Nanobody recognition of a DPANN nucleotidyltransferase domain

The site on this nucleotidyltransferase domain-containing protein, from the DPANN group, posed a problem of mixed chemistry. Its helices and neighboring strands placed leucines and a tyrosine among acidic, basic and amide side chains, so a binder had to cover nonpolar surface while accommodating groups that are costly to strip of water.

Target sequence: MKLEEIKNKLNIVKKDKRVIAVLIFGSYARKEYFRDIDICLMLDKEYSLKEMTAIAIKYSGELPDIFDIKIFQKLPVYIRKKILEEGQVLFCKNEDVLYEIANQTLKEFEFYKKIYYTYLDAVAHEK

Starting nanobody (VHH): QVQLVEYGGGSVQAGGYLRLSCVASGSLSRFGKVGWYRQAPGKERELVASIIGNSLTRYADSVKGRFTISRDNAKNTVYLQMNSLKPEDTAVYYCAATFTGSDDMDYWGQGTQVTVSS

In silico complex, binder last:
Amino acid sequence: MKLEEIKNKLNIVKKDKRVIAVLIFGSYARKEYFRDIDICLMLDKEYSLKEMTAIAIKYSGELPDIFDIKIFQKLPVYIRKKILEEGQVLFCKNEDVLYEIANQTLKEFEFYKKIYYTYLDAVAHEK
Amino acid sequence: QVQLVEYGGGSVQAGGYLRLSCVASGSLSRFGKVGWYRQAPGKERELVASIIGNSLTRYADSVKGRFTISRDNAKNTVYLQMNSLKPEDTAVYYCAATFTGSDDMDYWGQGTQVTVSS
């Protein structure tokens, strides 16, 4: 499935006022072998877990099964940072809000960066 | 230890254009945020443009629509395309980078002079 085709299928998401940006990430974005196309929906704010889960379920049912739908605000900070680093923005309704969410994600990760890299070093040295 | 070196500064007439380059001695991909700052004589250093990841950009209001920041991790280079230059754009331009998204940049270049004459 080509990127233009993916964007066209995601047009129903553009109408949702809660969604301010959509990113593609994972193996598809890295141009590697993939079974699923990882799609991240970035919401305009953090909703309750129940609401965010309902959004993910709604679009998983309405979109092709090859799409793996994730909600940005539900993800752990290290995954959110990864998406921002390697992902591609498919559409964005407000660039300033997107930038601020990204900037806050990087600041949040800075708080835990020492613990995270210490863990990676420990795992590498155990094997 | 990362070093940042700016290139492409110089003198141009108002309405002209310049493209600045900032080359990193290490892997640029390690930096979560990279930016361009400038300092005019007698003024405090100010943010001109920043980029998070490959595409998330922010600009100072005074340069929005005229300047474009971009990043090429394969070449370890960040660029600032400056169009429609004005005399008030005259400053020393600095490249800066941080590993995360801290408001304080970890690494700074030596700066390159940009002079825009009437």

Every structure and outcome described here was computed, and none was measured. Residues are numbered sequentially along each chain, without an antibody numbering scheme. Each candidate carried one mutation in the nanobody and was compared with the baseline, the best design up to that point.

1. The first candidate carried I52V in CDR2, where the isoleucine had rested against target residues Y99, A102, N103 and L106. Once valine was in the sequence, predicted affinity was lower, and the mutation was dropped. No reliable bound arrangement emerged, so its contacts could not be read. Removing a methyl group probably loosened a closely fitted nonpolar contact.

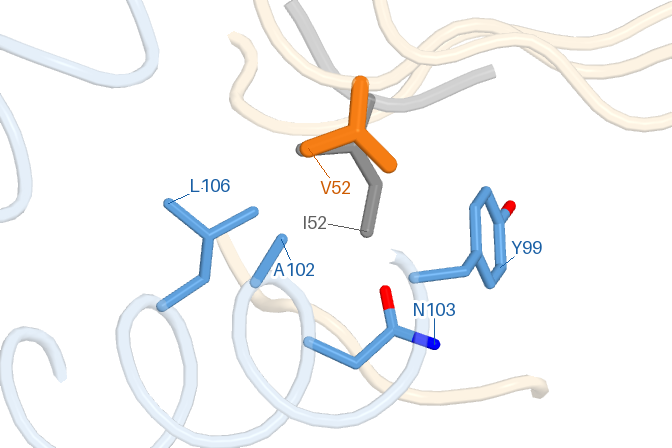
I52V beside target Y99, A102, N103 and L106, with the old side chain gray, the new one orange and target residues blue. In every panel, a dashed line is a polar contact in that particular model; only those that persist from model to model count as bonds in the text.

2. T100S altered a CDR3 threonine that lay against target E110. The mutation left the nanobody a stronger binder in the prediction and entered the baseline. Serine met the same glutamate, so the contacts did not explain the gain, although a small, unbranched polar residue may have fitted more easily there.

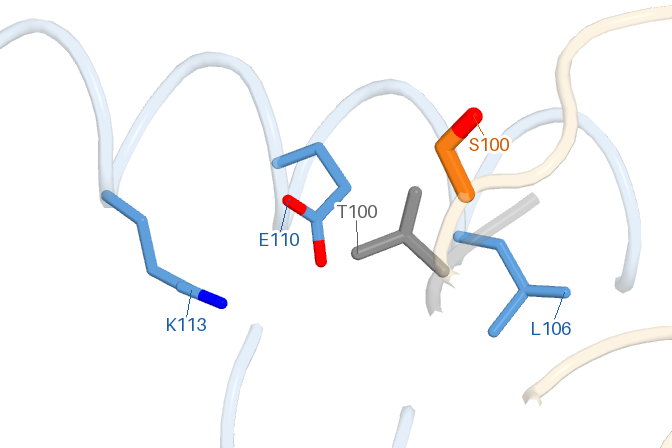
T100S with target L106, E110 and K113.

3. G101A added a methyl group to a CDR3 glycine whose backbone hydrogen-bonded to target N103. When it was applied, modelled binding weakened, and glycine stayed. Alanine touched target N103 and L106, but the hydrogen bond was gone. The methyl may have displaced the loop or restricted its backbone.

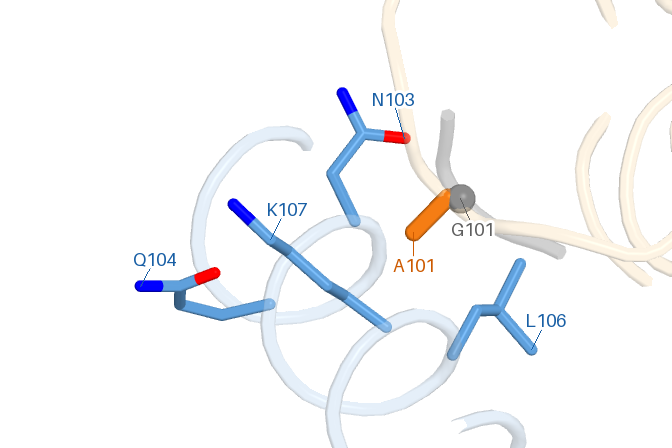
G101A with target N103, Q104, L106 and K107.

4. S100W put tryptophan in place of the CDR3 serine adjoining target E110. With this mutation, computed affinity was lower, and serine was retained. The complex could not be modelled with confidence. Together with serine's advantage over threonine, this suggested that the position had little room for bulk.

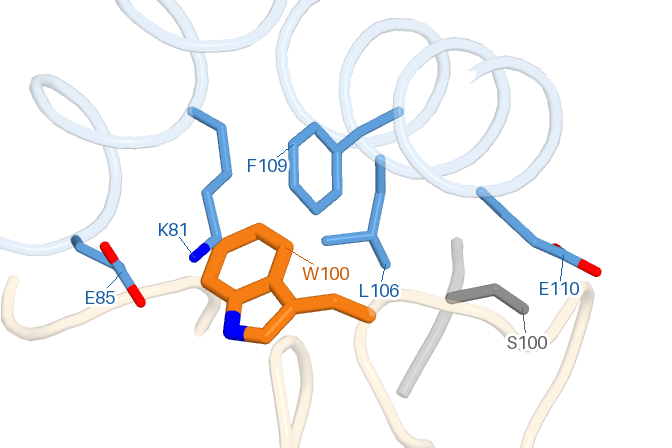
S100W with target K81, E85, L106, F109 and E110.

5. F99K replaced a CDR3 phenylalanine that only grazed target E110. It left the nanobody about as good a predicted binder and was not adopted. Lysine remained at the margin of that glutamate and formed no salt bridge, which probably explained why a complementary charge brought no benefit.

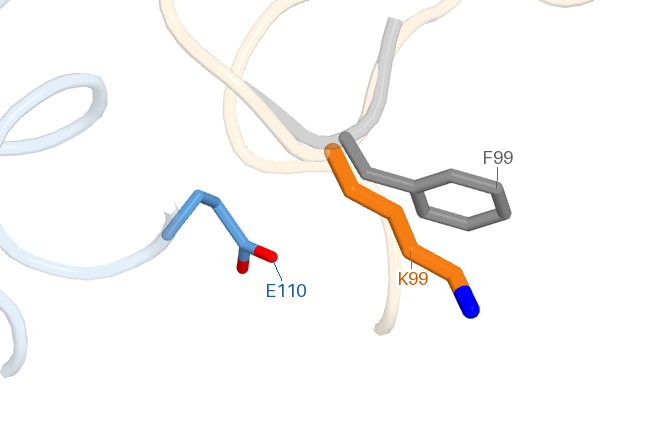
F99K with target E110.

6. T57F changed a CDR2 threonine in slight contact with target Y99. On this substitution, modelled binding persisted essentially unchanged, and the baseline stood. The new ring also only brushed the tyrosine. Nanobody S55 gained a hydrogen bond to the backbone of target G87, apparently to little net effect.

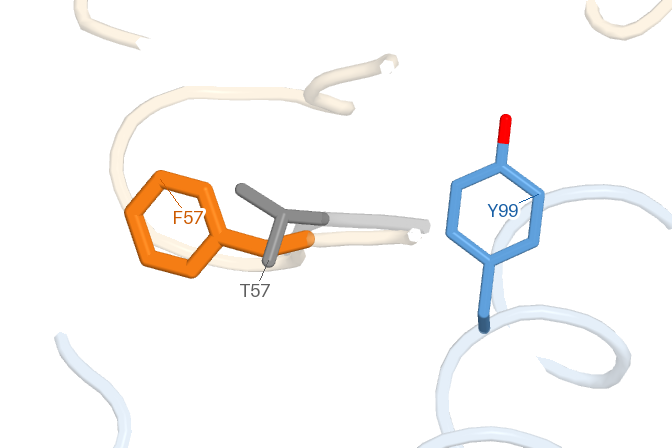
T57F with target Y99.

7. G53D introduced an acid at a CDR2 glycine that skimmed target L84 and E85. With aspartate present, predicted affinity fell, so glycine was kept. The side chain lay against both residues and formed a salt bridge with target K81, but its charge sat close to that of E85. Repulsion and the cost of desolvation plausibly outweighed the new ion pair.

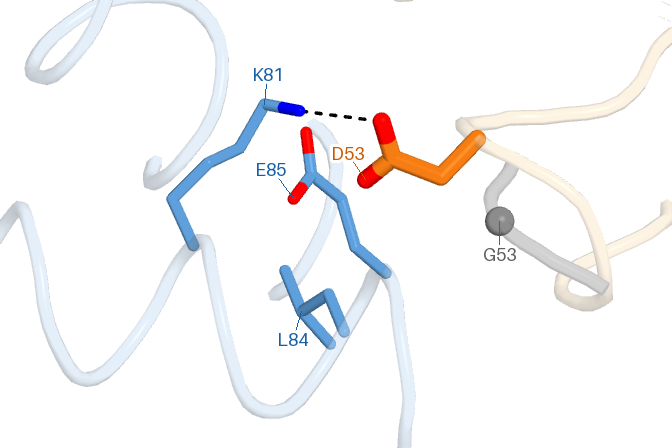
G53D with target K81, L84 and E85.

8. G32I supplied a branched hydrocarbon side chain in CDR1, where glycine had scarcely reached target L106. It made the nanobody a stronger predicted binder and joined T100S in the baseline. Isoleucine settled against target E85 and L106, probably covering nonpolar surface that glycine had left open.

Other contacts shifted too. Nanobody S50 now packed against target Y99, and S55 met target V89 and hydrogen-bonded to its backbone, while nanobody G101 lost its bond to target N103. The gain may therefore have reflected a wider reseating of the loops.

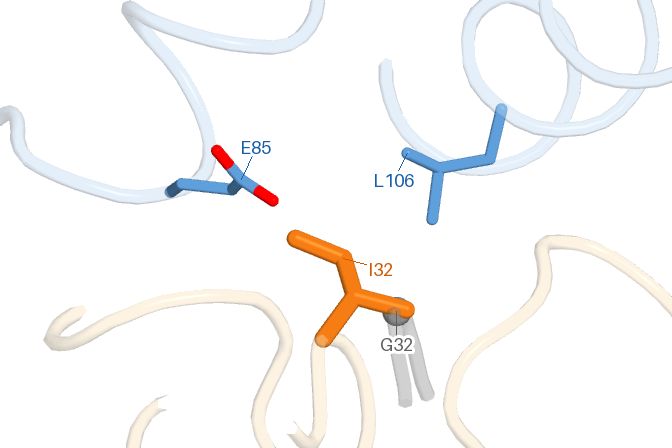
G32I with target E85 and L106.

9. N54R lengthened a CDR2 asparagine that, in this baseline, lightly touched target L84, E85, E86 and G87. When it was applied, computed binding held about steady, and asparagine remained. Arginine leaned on target E86 and hydrogen-bonded to its backbone, while nanobody S55 lost its packing against target V89. These changes may have offset each other.

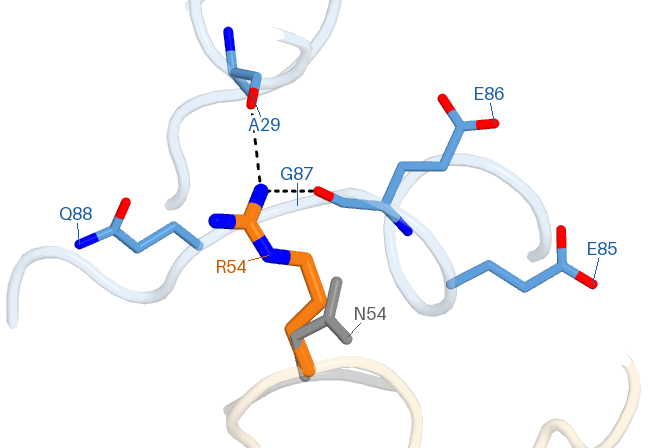
N54R with target A29, E85, E86, G87 and Q88.

10. G53E placed a longer acid at the CDR2 glycine bordering target L84 and E85. Once it was in the sequence, predicted affinity was far lower, and the candidate was set aside. Glutamate pressed against the like-charged target E85, without the salt bridge that aspartate had made.

Nanobody I32 lost contact with target E85, and S55 lost both its packing and its hydrogen bond at target V89. A new bond from nanobody R58 to the backbone of target D96 did not compensate. Both acids thus pointed to repulsion at position 53, though crowding could also have contributed.

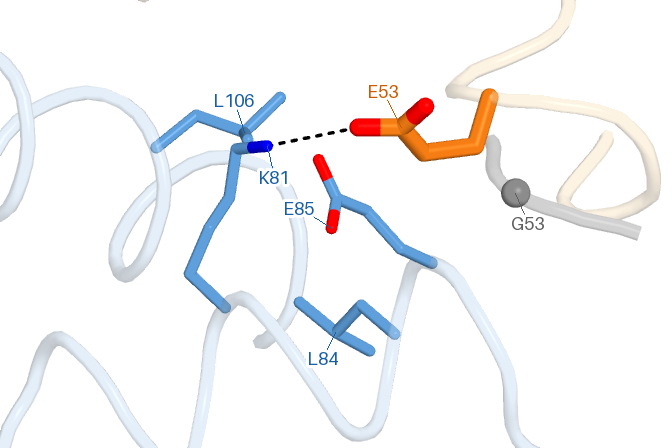
G53E with target K81, L84, E85 and L106.

11. L56I moved the branch point of a CDR2 leucine that contacted target V89 and L98. The mutation yielded a stronger binder in the model and was carried forward. Isoleucine kept target L98 and exchanged V89 for Y99 and A102. Because the two side chains are isomers, the gain most likely came from a better match of shape to the helix.

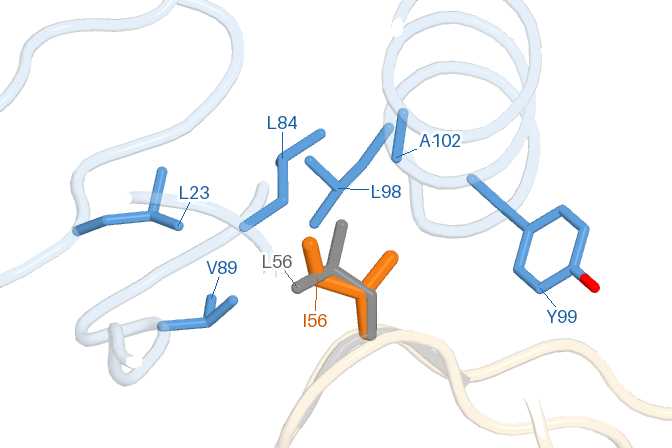
L56I with target L23, L84, V89, L98, Y99 and A102.

12. N54R was tested on the new baseline, in which the CDR2 asparagine hydrogen-bonded to the backbone of target E85. Under this mutation, modelled binding was about the same, and asparagine was retained. Arginine again lay against target E86 and bonded to its backbone, so one main-chain partner seemed simply to stand in for another.

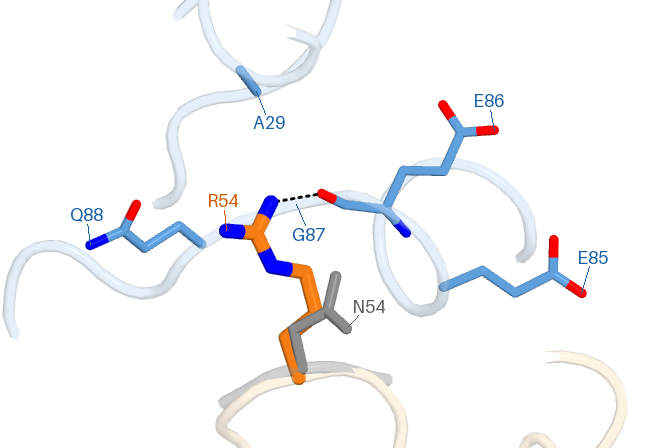
N54R on the later baseline, with target A29, E85, E86, G87 and Q88.

13. K33L removed the amino group with which a CDR1 lysine hydrogen-bonded to target N103. With leucine in place, predicted affinity was lower, and lysine stayed. Leucine made only glancing contact with target Y99 and N103, and the salt bridge from nanobody D103 to target K107 disappeared. The lysine appeared to support polar interactions that a hydrocarbon could not.

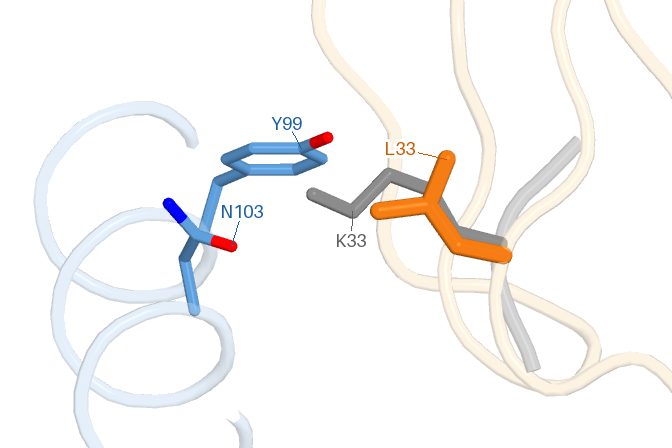
K33L with target Y99 and N103.

14. S29F put an aromatic ring at a CDR1 serine that had no persistent contact with the target. It left the nanobody a weaker predicted binder and was discarded. Phenylalanine found no lasting partner on the target either, so the contacts offered no explanation.

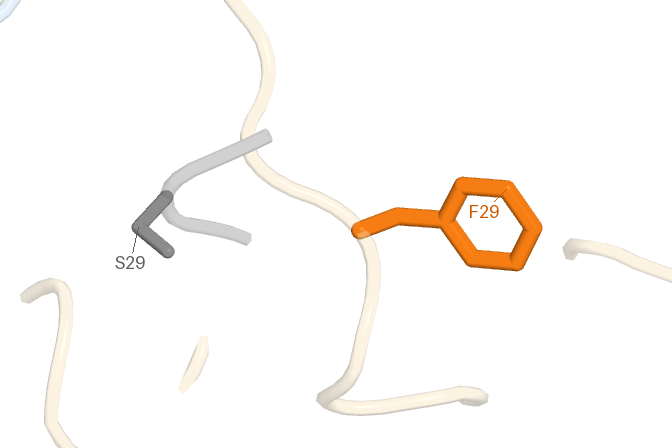
S29F, with the old binder overlaid on the new pose and no target residue near enough to draw.

15. S29Y placed tyrosine at the same CDR1 serine, which lacked a steady target partner. When it was applied, computed binding stayed roughly level, and the baseline was unchanged. Tyrosine likewise made no stable contact. Ring size alone therefore could not account for the phenylalanine result, and the difference remained unexplained.

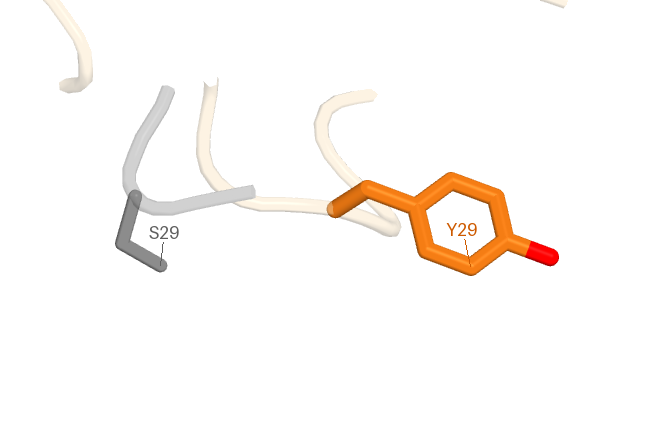
S29Y, with the old binder overlaid on the new pose and no target residue near enough to draw.

16. I32R exchanged the CDR1 isoleucine lying on target E85 and L106 for a long cation. Once arginine was present, predicted affinity dropped, and isoleucine was kept. Arginine touched target E85, L106 and F109 and formed salt bridges with E85 and E110, while nanobody I56 reached target L84. Its charge also approached target K81 and K113, however, and repulsion or excess bulk may have outweighed the ion pairs.

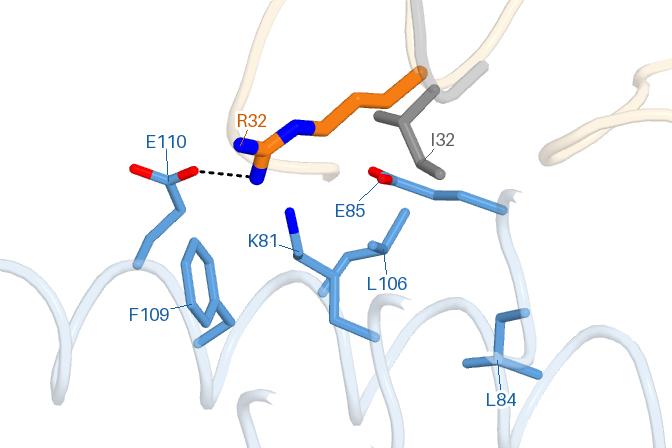
I32R with target K81, L84, E85, L106, F109 and E110.

17. I32F substituted an aromatic ring for that isoleucine, again starting from contacts with target E85 and L106. The result was a weaker binder in the prediction, and the baseline stood. Phenylalanine spread across target K81, L84, E85 and L106, and nanobody I56 gained target L84. Yet nanobody I52 parted from target L106, and framework K64 lost a salt bridge with target D96. The ring probably took up space at the expense of the surrounding fit.

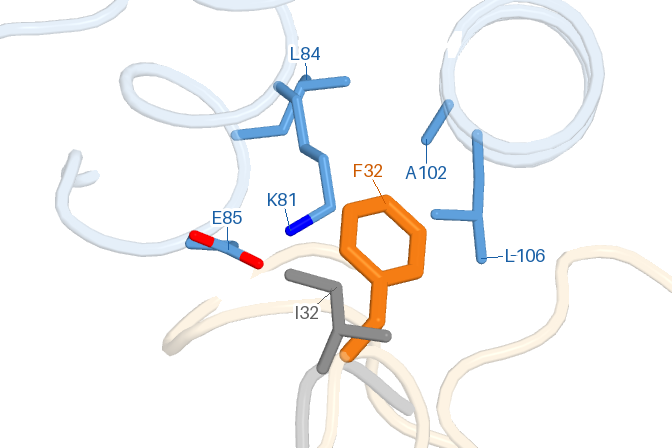
I32F with target K81, L84, E85, A102 and L106.

The best design overall carried G32I/L56I/T100S. Its predicted binding was far better than that of the starting nanobody, and its interface was modelled with confidence.

Final nanobody: QVQLVEYGGGSVQAGGYLRLSCVASGSLSRFIKVGWYRQAPGKERELVASIIGNSITRYADSVKGRFTISRDNAKNTVYLQMNSLKPEDTAVYYCAATFSGSDDMDYWGQGTQVTVSS

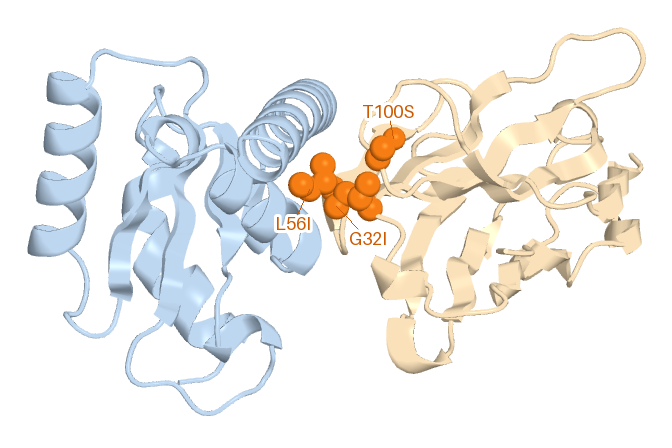
The final complex, with the target pale blue, the nanobody pale orange and side chains that differ from the start as orange spheres.

The predictions favored a core of medium-sized, branched aliphatic side chains: nanobody I32 on target E85 and L106, I52 on target Y99, A102, N103 and L106, and I56 on target L98, Y99 and A102. Around this core they favored a small serine at nanobody position 100, beside target E110, and a lysine at 33 to hydrogen-bond with target N103.

Further polar contacts joined nanobody S50 to target Y99, and nanobody N54 and S55 to the target backbone at E85 and V89. Nanobody R58, K64 and D103 formed salt bridges with target E100, D96 and K107, respectively. Of these positions only 54 was varied, and it tolerated arginine.

The predictions favored keeping glycine at nanobody positions 53 and 101. They argued against acids at 53, arginine or phenylalanine at 32, valine at 52, leucine at 33 and tryptophan at 100, and showed no benefit from the mutations tried at 29, 57 and 99. Across the series, a close fit of shape served predicted binding better than added bulk or a salt bridge formed next to a like charge.